Biochemist: The target is an Enterococcus protein containing an antitoxin SocA-like Panacea domain, and our sequence may cover just one domain of it.

Target sequence: MHKPKDVAKWFVANTDVASGSQITPLKIQKLLYYAQAWYLAIYNEPLMDTEFEAWAHGPVVPEVYHGLSDFKYNPVSISAEYFSDAEEVSCEQEVDLLQQIMDIYGIYDGKYLEKLTHQEDPWIQTRGDLPPEARCNEVISREVMKDFYRNMQGE

Starting minibinder, 84 residues: SEKEKINRRIKKMVAYRIREIAKLIEAMENDDELMRLFKGQLKRNIEYFKEQVREFIEEGGDREFLEEALKQLDELEERLAKVQ

Modelled complex:
């Protein structure tokens, strides 16, 4: 299992800037979420040793939010101090999944991906009856994540 | 003008996404088994992207270009549906 900063650094290092879709803190959060969710769905184990909370702006790892908060809405630099102790992701199976996540989701900006997560059961179920704008720090169940995206494979 | 710059940027982004979606579908057609697991998600991404393209039209975007983009996305959806 990896720290979320290891995977976040991987996404920053592997983002195609020429696409016009810059790697912002919001986009990193969504890519981390989909990486964990699909790794659970496909391999039945977590990729990262972390939990995701159902914030108003979609699934979030609080540690990564705080570590990258100085960037606000701007592209995150690979040289950010937050990444200085990040470890390499080099396992072939893990890298293959991360590349698929980048291929499937990486062409969209963070706001697009946020809206996509708002339409999916893991975020919706964790929010319950809360208004869309309400603050929420409830943890999204790994089992709910795994089941939702596993069922999407059959569609 | 500023509107013309925004419209040009939107058109470039839309064309790019259509090309990338076509590449993903081609990979699925050519026996990329890991990618095929994402067929359902790609279908949902295309549906949501079509809604965004419709919004660009309503906001005064280049209607002729964007309506053609919707037709191309419809064709990509039909192609995706044939992926096993």
């Amino acid at each position: 299992m990896h720290k979320p900063k290891d995977v976040a650094k991987w996404f920053v290092a592997n983002t195609d800037v020429a696409s016009g879709s810059q790697i912002t803190p919001l986009k990193i959060q969504k890519l981390l979420y989909y990486a964990q969710a699909w790794y659970l769905a496909i391999y039945n184990e977590p990729l990262m040793d972390t939990e995701f909370e159902a914030w108003a702006h979609g699934p979030v790892v609080p540690e990564v939010y705080h570590g990258l908060s100085d960037f606000k809405y701007n592209p995150v630099s690979i040289s950010a101090e937050y990444f200085s102790d990040a470890e390499e992701v080099s396992c072939e199976q893990e890298v293959d999944l991360l590349q698929q996540i980048m291929d499937i989701y990486g062409i969209y900006d963070g706001k697009y991906l946020e809206k996509l997560t708002h339409q999916e059961d893991p975020w919706i179920q964790t929010r319950g009856d809360l208004p869309p704008e309400a603050r929420c720090n409830e943890v999204i169940s790994r089992e709910v994540m795994k089941d939702f995206y596993r069922n999407m494979q059959g569609e | 003008s500023e509107k013309e710059k925004i419209n040009r940027r939107i058109k470039k982004m839309v064309a790019y996404r259509i090309r990338e979606i076509a590449k993903l579908i081609e990979a699925m057609e050519n026996d990329d088994e890991l990618m095929r697991l994402f067929k359902g998600q790609l279908k949902r991404n295309i549906e949501y992207f079509k809604e965004q393209v419709r919004e660009f039209i309503e906001e005064g975007g280049d209607r002729e270009f964007l309506e053609e983009a919707l037709k191309q996305l419809d064709e990509l959806e039909e192609r995706l549906a044939k992926v096993q």

Where does the binder sit?

Structural biologist: Its first two helices lie against a mostly helical patch of the target and the adjoining loops. Every structure and outcome here is a prediction, and none rests on a measurement. Each step makes one swap in the reference, meaning the best design so far.

Biochemist: What does L37→A do to the starting binder?

Structural biologist: L37, in helix 2, rests against target I42 and Q153. The swap is predicted to weaken binding greatly, so leucine stays. Alanine still reaches both residues, but binder Q41 loses its hydrogen bond to target Y105. A lone methyl group probably covers too little of this patch.

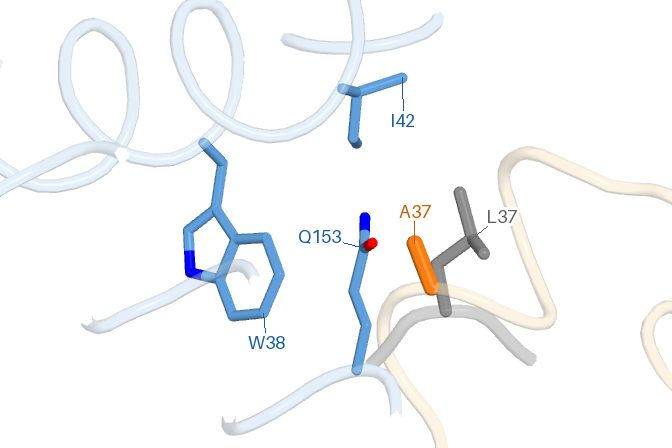
L37→A beside target W38, I42 and Q153, with the old side chain gray, the new one orange and target residues blue. Throughout, dashed lines are the polar contacts of just the one model drawn; the text follows the consensus of the predictions, so the two can differ.

Biochemist: And L34→V?

Structural biologist: L34, also in helix 2, touches target D96 and Q100. Valine underperforms in silico and is dropped. It keeps only Q100, and binder F49 loses a backbone hydrogen bond to target Y112. The shorter side chain may lack the necessary reach.

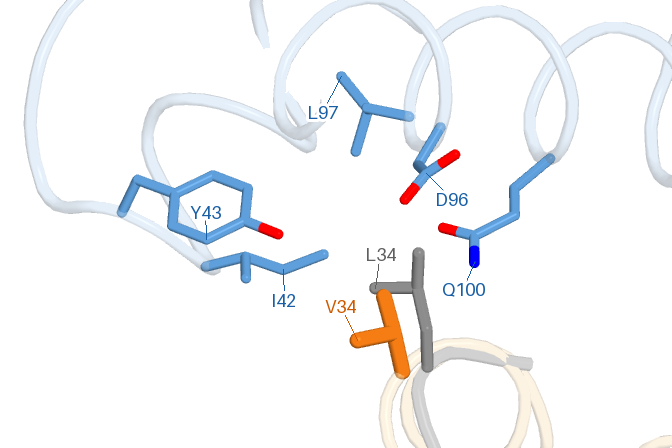
L34→V with target D96, L97 and Q100.

Biochemist: What about K43→R?

Structural biologist: K43 sits in helix 2 without a lasting partner on the target. Arginine is predicted to boost binding, and this becomes the reference. It forms a salt bridge with E155 in a target loop, plausibly because its long side chain and broad guanidinium group meet the carboxylate more readily.

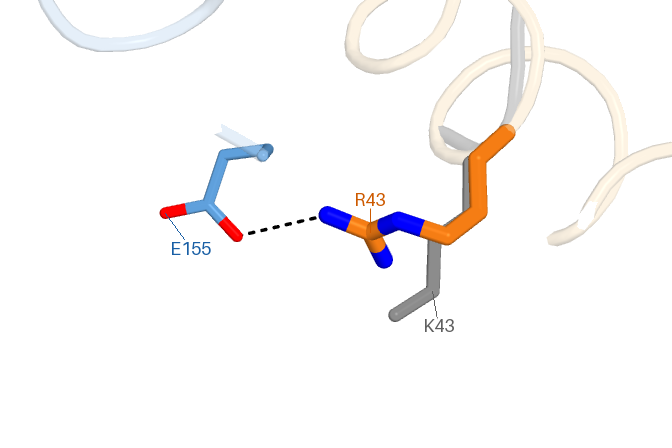
K43→R with target E155.

Biochemist: How does R17→P fare?

Structural biologist: R17, in helix 1, lies against target I107 and Y108 and hydrogen-bonds to the I107 backbone. Predicted binding is sharply reduced, so arginine remains. Proline touches only Y108. It cannot donate that hydrogen bond and tends to distort helices, and either effect could contribute.

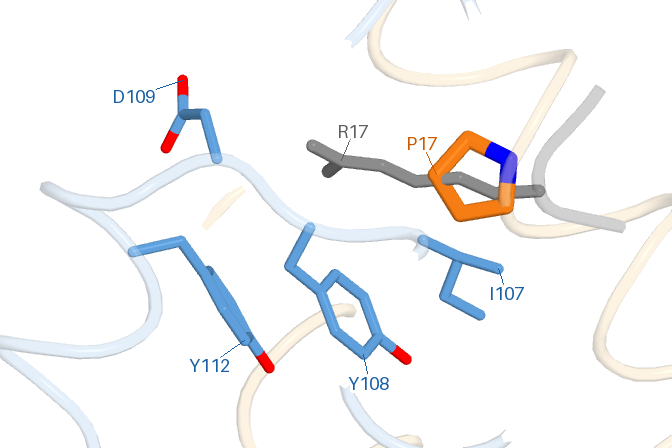
R17→P with target I107, Y108, D109 and Y112.

Biochemist: What happens with L24→N?

Structural biologist: L24, in helix 1, contacts target D103 and I104. Asparagine outperforms it in silico and is carried forward. The amide hydrogen-bonds to the backbone of D103, although binder Y16 parts from target S19. An accessible backbone group may be better served by a polar partner than by leucine.

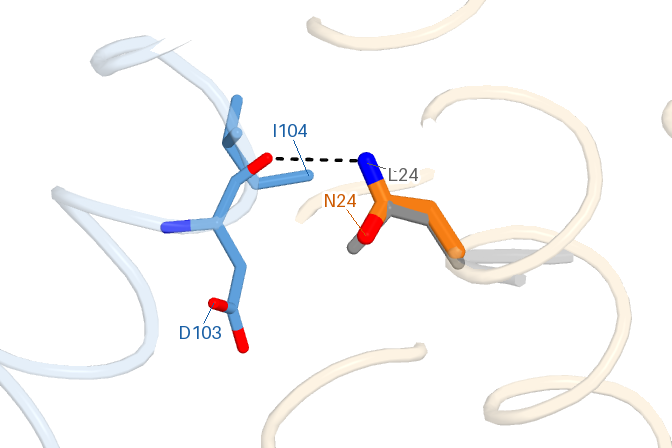
L24→N with target D103 and I104.

Biochemist: And the binder's F38→M?

Structural biologist: F38, in helix 2, nestles among target W38, I42, Q100, I101 and I104. Predicted binding is essentially unchanged, and the reference keeps phenylalanine. Methionine gives up I42 and I101 but reaches target Y105, while binder L34 and L42 pick up target I42 and I104, respectively. A flexible hydrophobic chain seems an adequate substitute in this largely nonpolar pocket.

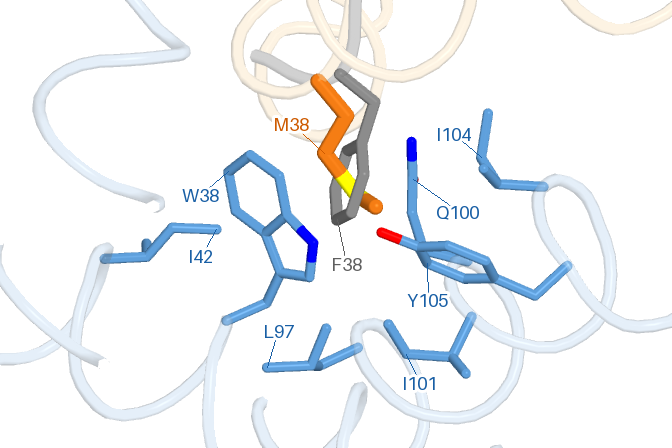
F38→M among target W38, I42, Q100, I101, I104 and Y105.

Biochemist: What does R43→Y do?

Structural biologist: Binder R43 holds the salt bridge to target E155. Tyrosine is predicted to diminish binding, so arginine stays. The ring finds no stable partner, and binder R44 shifts its own salt bridge from target E155 to E120. Binder N45 gains a hydrogen bond to the target I104 backbone, but losing the grip on E155 probably outweighs that.

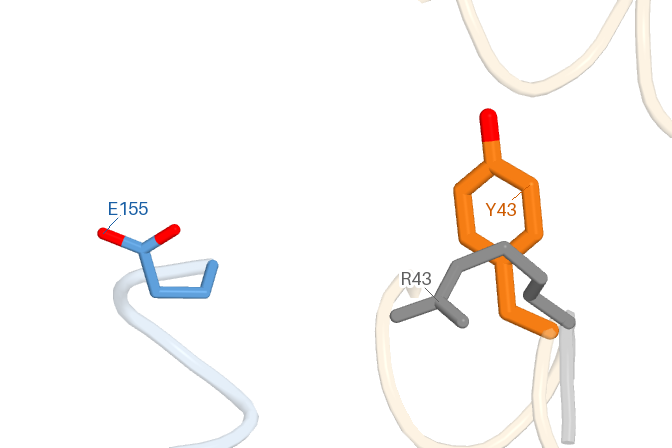
R43→Y with target E155.

Biochemist: How about Q41→A?

Structural biologist: Q41, in helix 2, touches target W38, Y105 and M152 and hydrogen-bonds to Y105. Predicted binding is improved, making this the reference. Alanine retains only W38, but binder N45 now hydrogen-bonds to the target I104 backbone, and binder Y16 and F49 settle against target S19 and Y112, respectively. Less bulk may let the binder seat better, repaying the lost hydrogen bond.

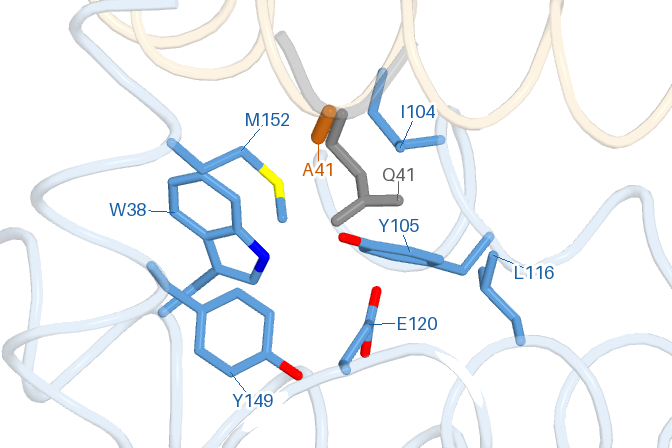
Q41→A with target W38, I104, Y105 and M152.

Biochemist: What comes of L37→N?

Structural biologist: Binder L37 still lies against target I42 and Q153. Asparagine performs about equally in silico, and leucine is retained. The amide keeps both contacts and adds a hydrogen bond to Q153. Set beside the alanine step, this suggests that filling the space matters more here than being strictly hydrophobic.

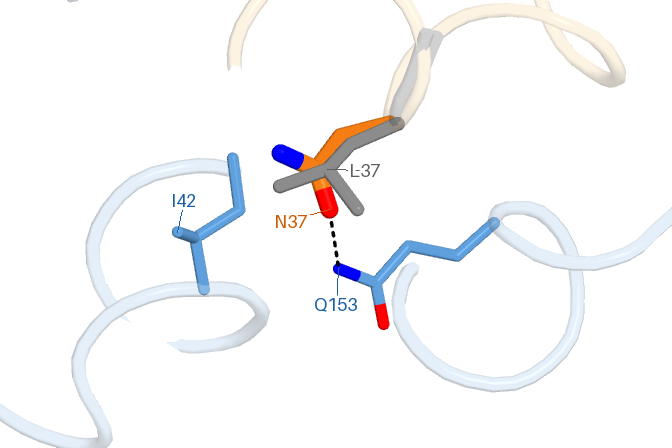
L37→N with target I42 and Q153.

Biochemist: And A22→G?

Structural biologist: A22, in helix 1, has no consistent contact with the target. The swap leaves predicted binding about the same and is not adopted. Glycine makes no steady contact either, and its usual cost to helix stability does not show in this result.

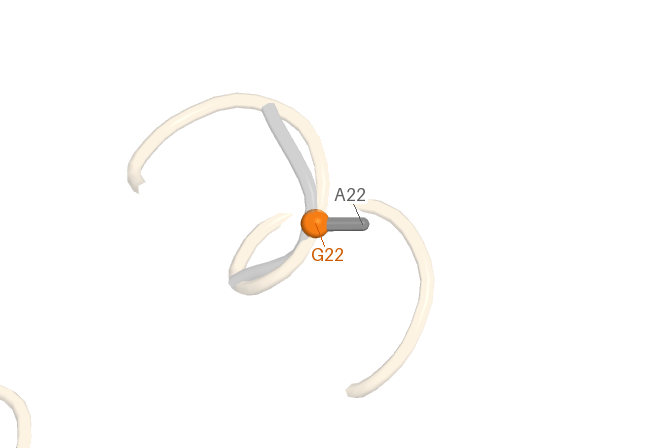
A22→G, with no target residue near enough to be drawn.

Biochemist: What about Q52→I?

Structural biologist: Q52, in helix 2, leans on target Y112. Predicted binding is effectively unchanged, so glutamine stays. Isoleucine meets the same tyrosine, which suggests this contact does not depend on the amide.

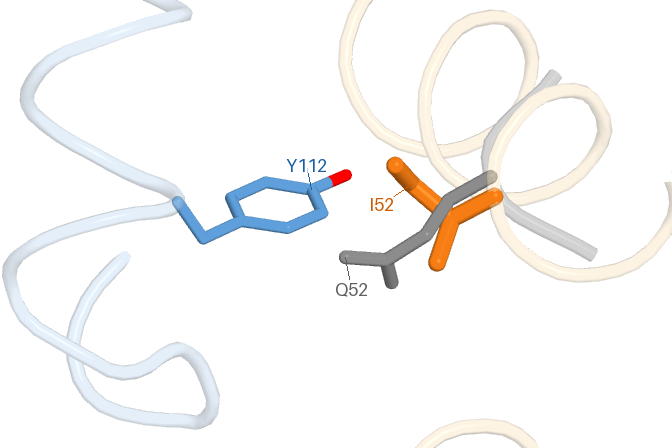
Q52→I with target Y112.

Biochemist: How does F38→D turn out?

Structural biologist: Binder F38 occupies the pocket formed by target W38, I42, Q100, I101 and I104. Aspartate underperforms by a wide margin in silico and is discarded. The variant cannot be placed reliably on the target, so its contacts are unknown. Burying a short, charged side chain is probably costly where phenylalanine and methionine both fit.

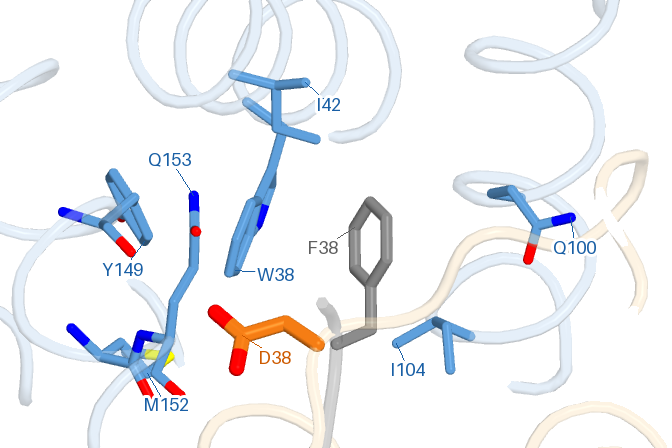
F38→D, overlaid on the reference pose, with target W38, I42, Q100 and I104.

Biochemist: And R17→M?

Structural biologist: Binder R17 contacts target I107 and Y108 and bonds to the I107 backbone. Methionine is predicted to diminish binding severely, leaving the reference as it is. No trustworthy binding arrangement emerges. Methionine is long and suits helices but has no side-chain donor, so arginine's polar tip may be what matters.

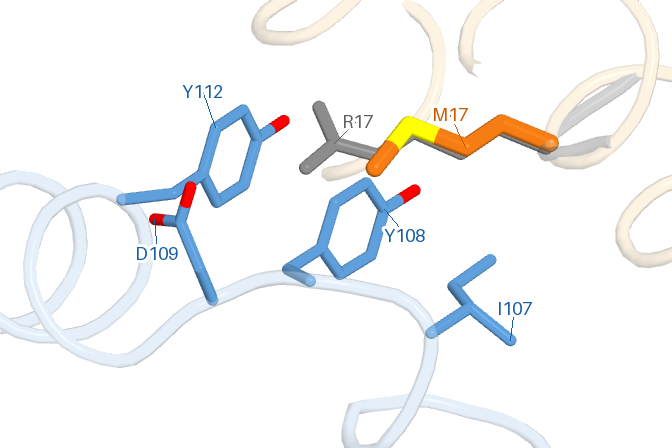
R17→M, overlaid on the reference pose, with target I107, Y108, D109 and Y112.

Biochemist: What does R17→V do at that position?

Structural biologist: It replaces the same arginine on the target's I107 and Y108 loop. Predicted binding is reduced, and arginine again stays. Valine touches only Y108, and binder N45 loses its bond to the target I104 backbone. All three replacements lack arginine's charge and donor groups, a likely shared cause, though the contacts do not explain why valine costs less.

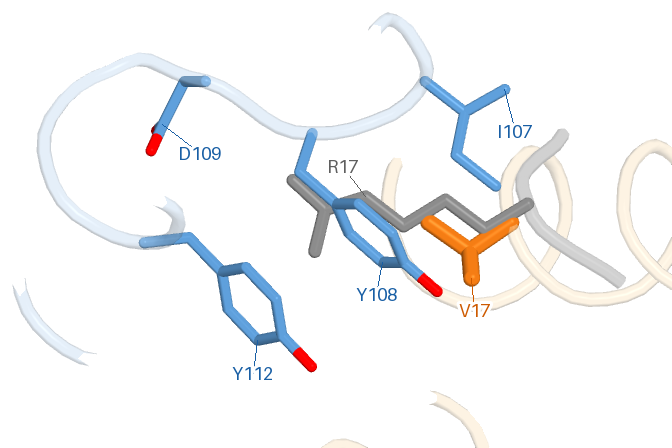
R17→V with target I107, Y108, D109 and Y112.

Biochemist: How about Y48→L?

Structural biologist: Y48, in helix 2, lies across target Y112, K115 and L116. The variant roughly matches the reference in silico and is not kept. Leucine reaches all three, although some contacts elsewhere slip. Nonpolar bulk appears sufficient here, without the ring or its hydroxyl.

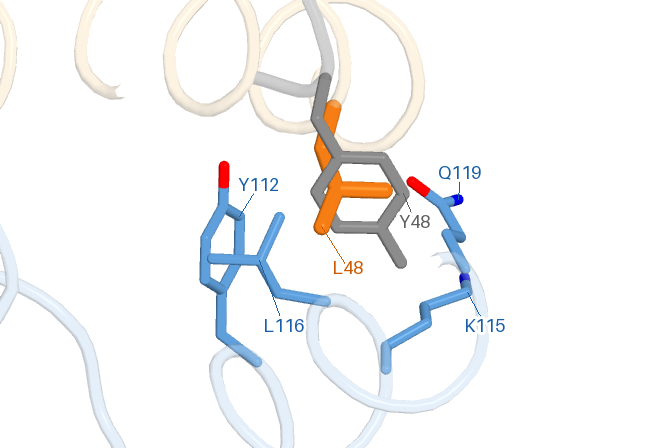
Y48→L with target Y112, K115, L116 and Q119.

Biochemist: What happens with A41→M?

Structural biologist: Binder A41 touches only target W38. The swap is predicted to weaken binding, so alanine remains. Methionine adds target Y105, Y149 and M152, yet binder R44 loses its salt bridge to target E155, and binder N45 its bond to the target I104 backbone. As with glutamine, a larger side chain may gain local contacts at the expense of the surrounding fit.

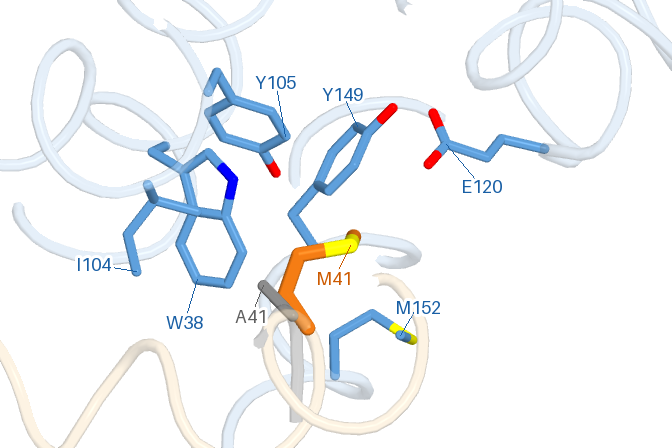
A41→M with target W38, Y105, Y149 and M152.

Biochemist: And G40→N?

Structural biologist: G40, in helix 2, only grazes target M152 and E155. Predicted binding holds about level, and glycine is retained. Asparagine contacts both and hydrogen-bonds to the backbones of target M152 and Q153. However, the bond from binder N45 to target I104 and some helix 1 contacts disappear, so gains and losses may cancel.

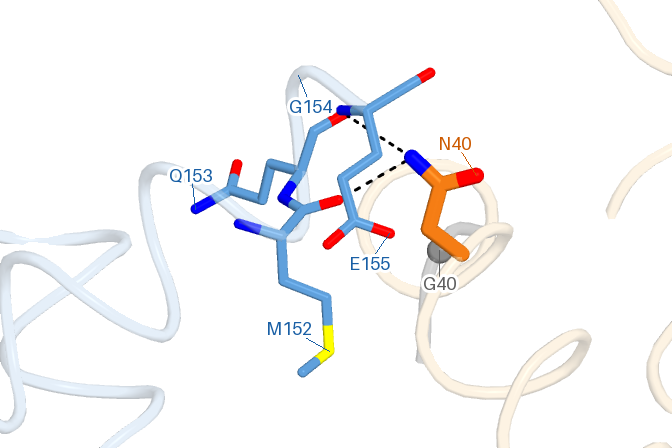
G40→N with target M152, Q153, G154 and E155.

Biochemist: What about M35→L?

Structural biologist: M35, in helix 2, sits against target Q100, D103 and I104. With leucine, predicted binding is practically unchanged, so methionine stays. Leucine gives up D103 but keeps Q100 and I104, apparently covering enough of the same surface.

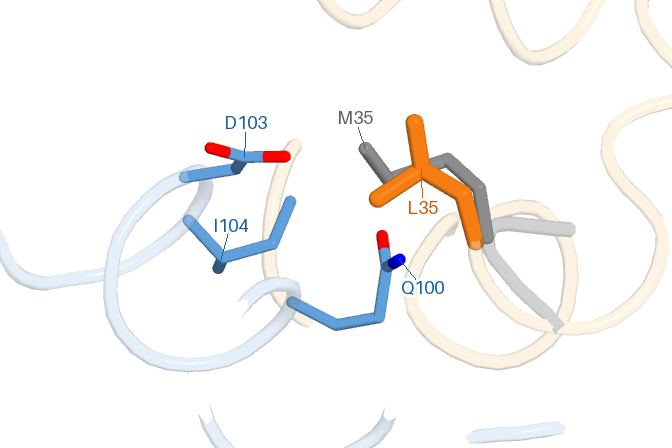
M35→L with target Q100, D103 and I104.

Biochemist: Which design comes out best overall?

Structural biologist: The one carrying K43→R, L24→N and Q41→A. It far outperforms the starting design in silico, and its interface is modelled with confidence.

Final sequence: SEKEKINRRIKKMVAYRIREIAKNIEAMENDDELMRLFKGALRRNIEYFKEQVREFIEEGGDREFLEEALKQLDELEERLAKVQ

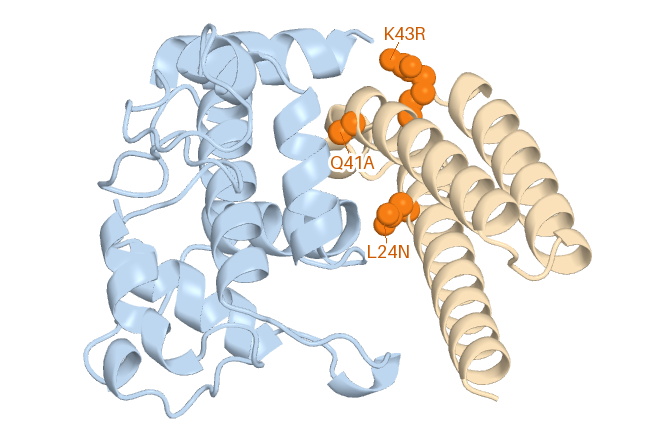
The whole final complex, with the target pale blue, the binder pale orange and the side chains that differ from the start as orange spheres.

Biochemist: So what does this target want from a binder?

Structural biologist: On binder helix 2, the predictions favor a large hydrophobic residue at 38, phenylalanine or methionine, for the pocket around target W38 and I104. Nearby, they prefer leucine over valine at binder position 34, something leucine-sized at 37 and a small alanine at 41. Polar anchors complete the interface: binder R17 to the target I107 backbone, binder N24 to the target D103 backbone, and binder R43 to target E155. Binder positions 22, 35, 40, 48 and 52 each tolerate the one alternative tried.

In the binder, the predictions argue against aspartate at 38, shrinking 34 or 37, crowding 41, or giving up either of those arginines. Extra contacts alone do not ensure stronger predicted binding, so each swap is best judged by its effect on the whole interface.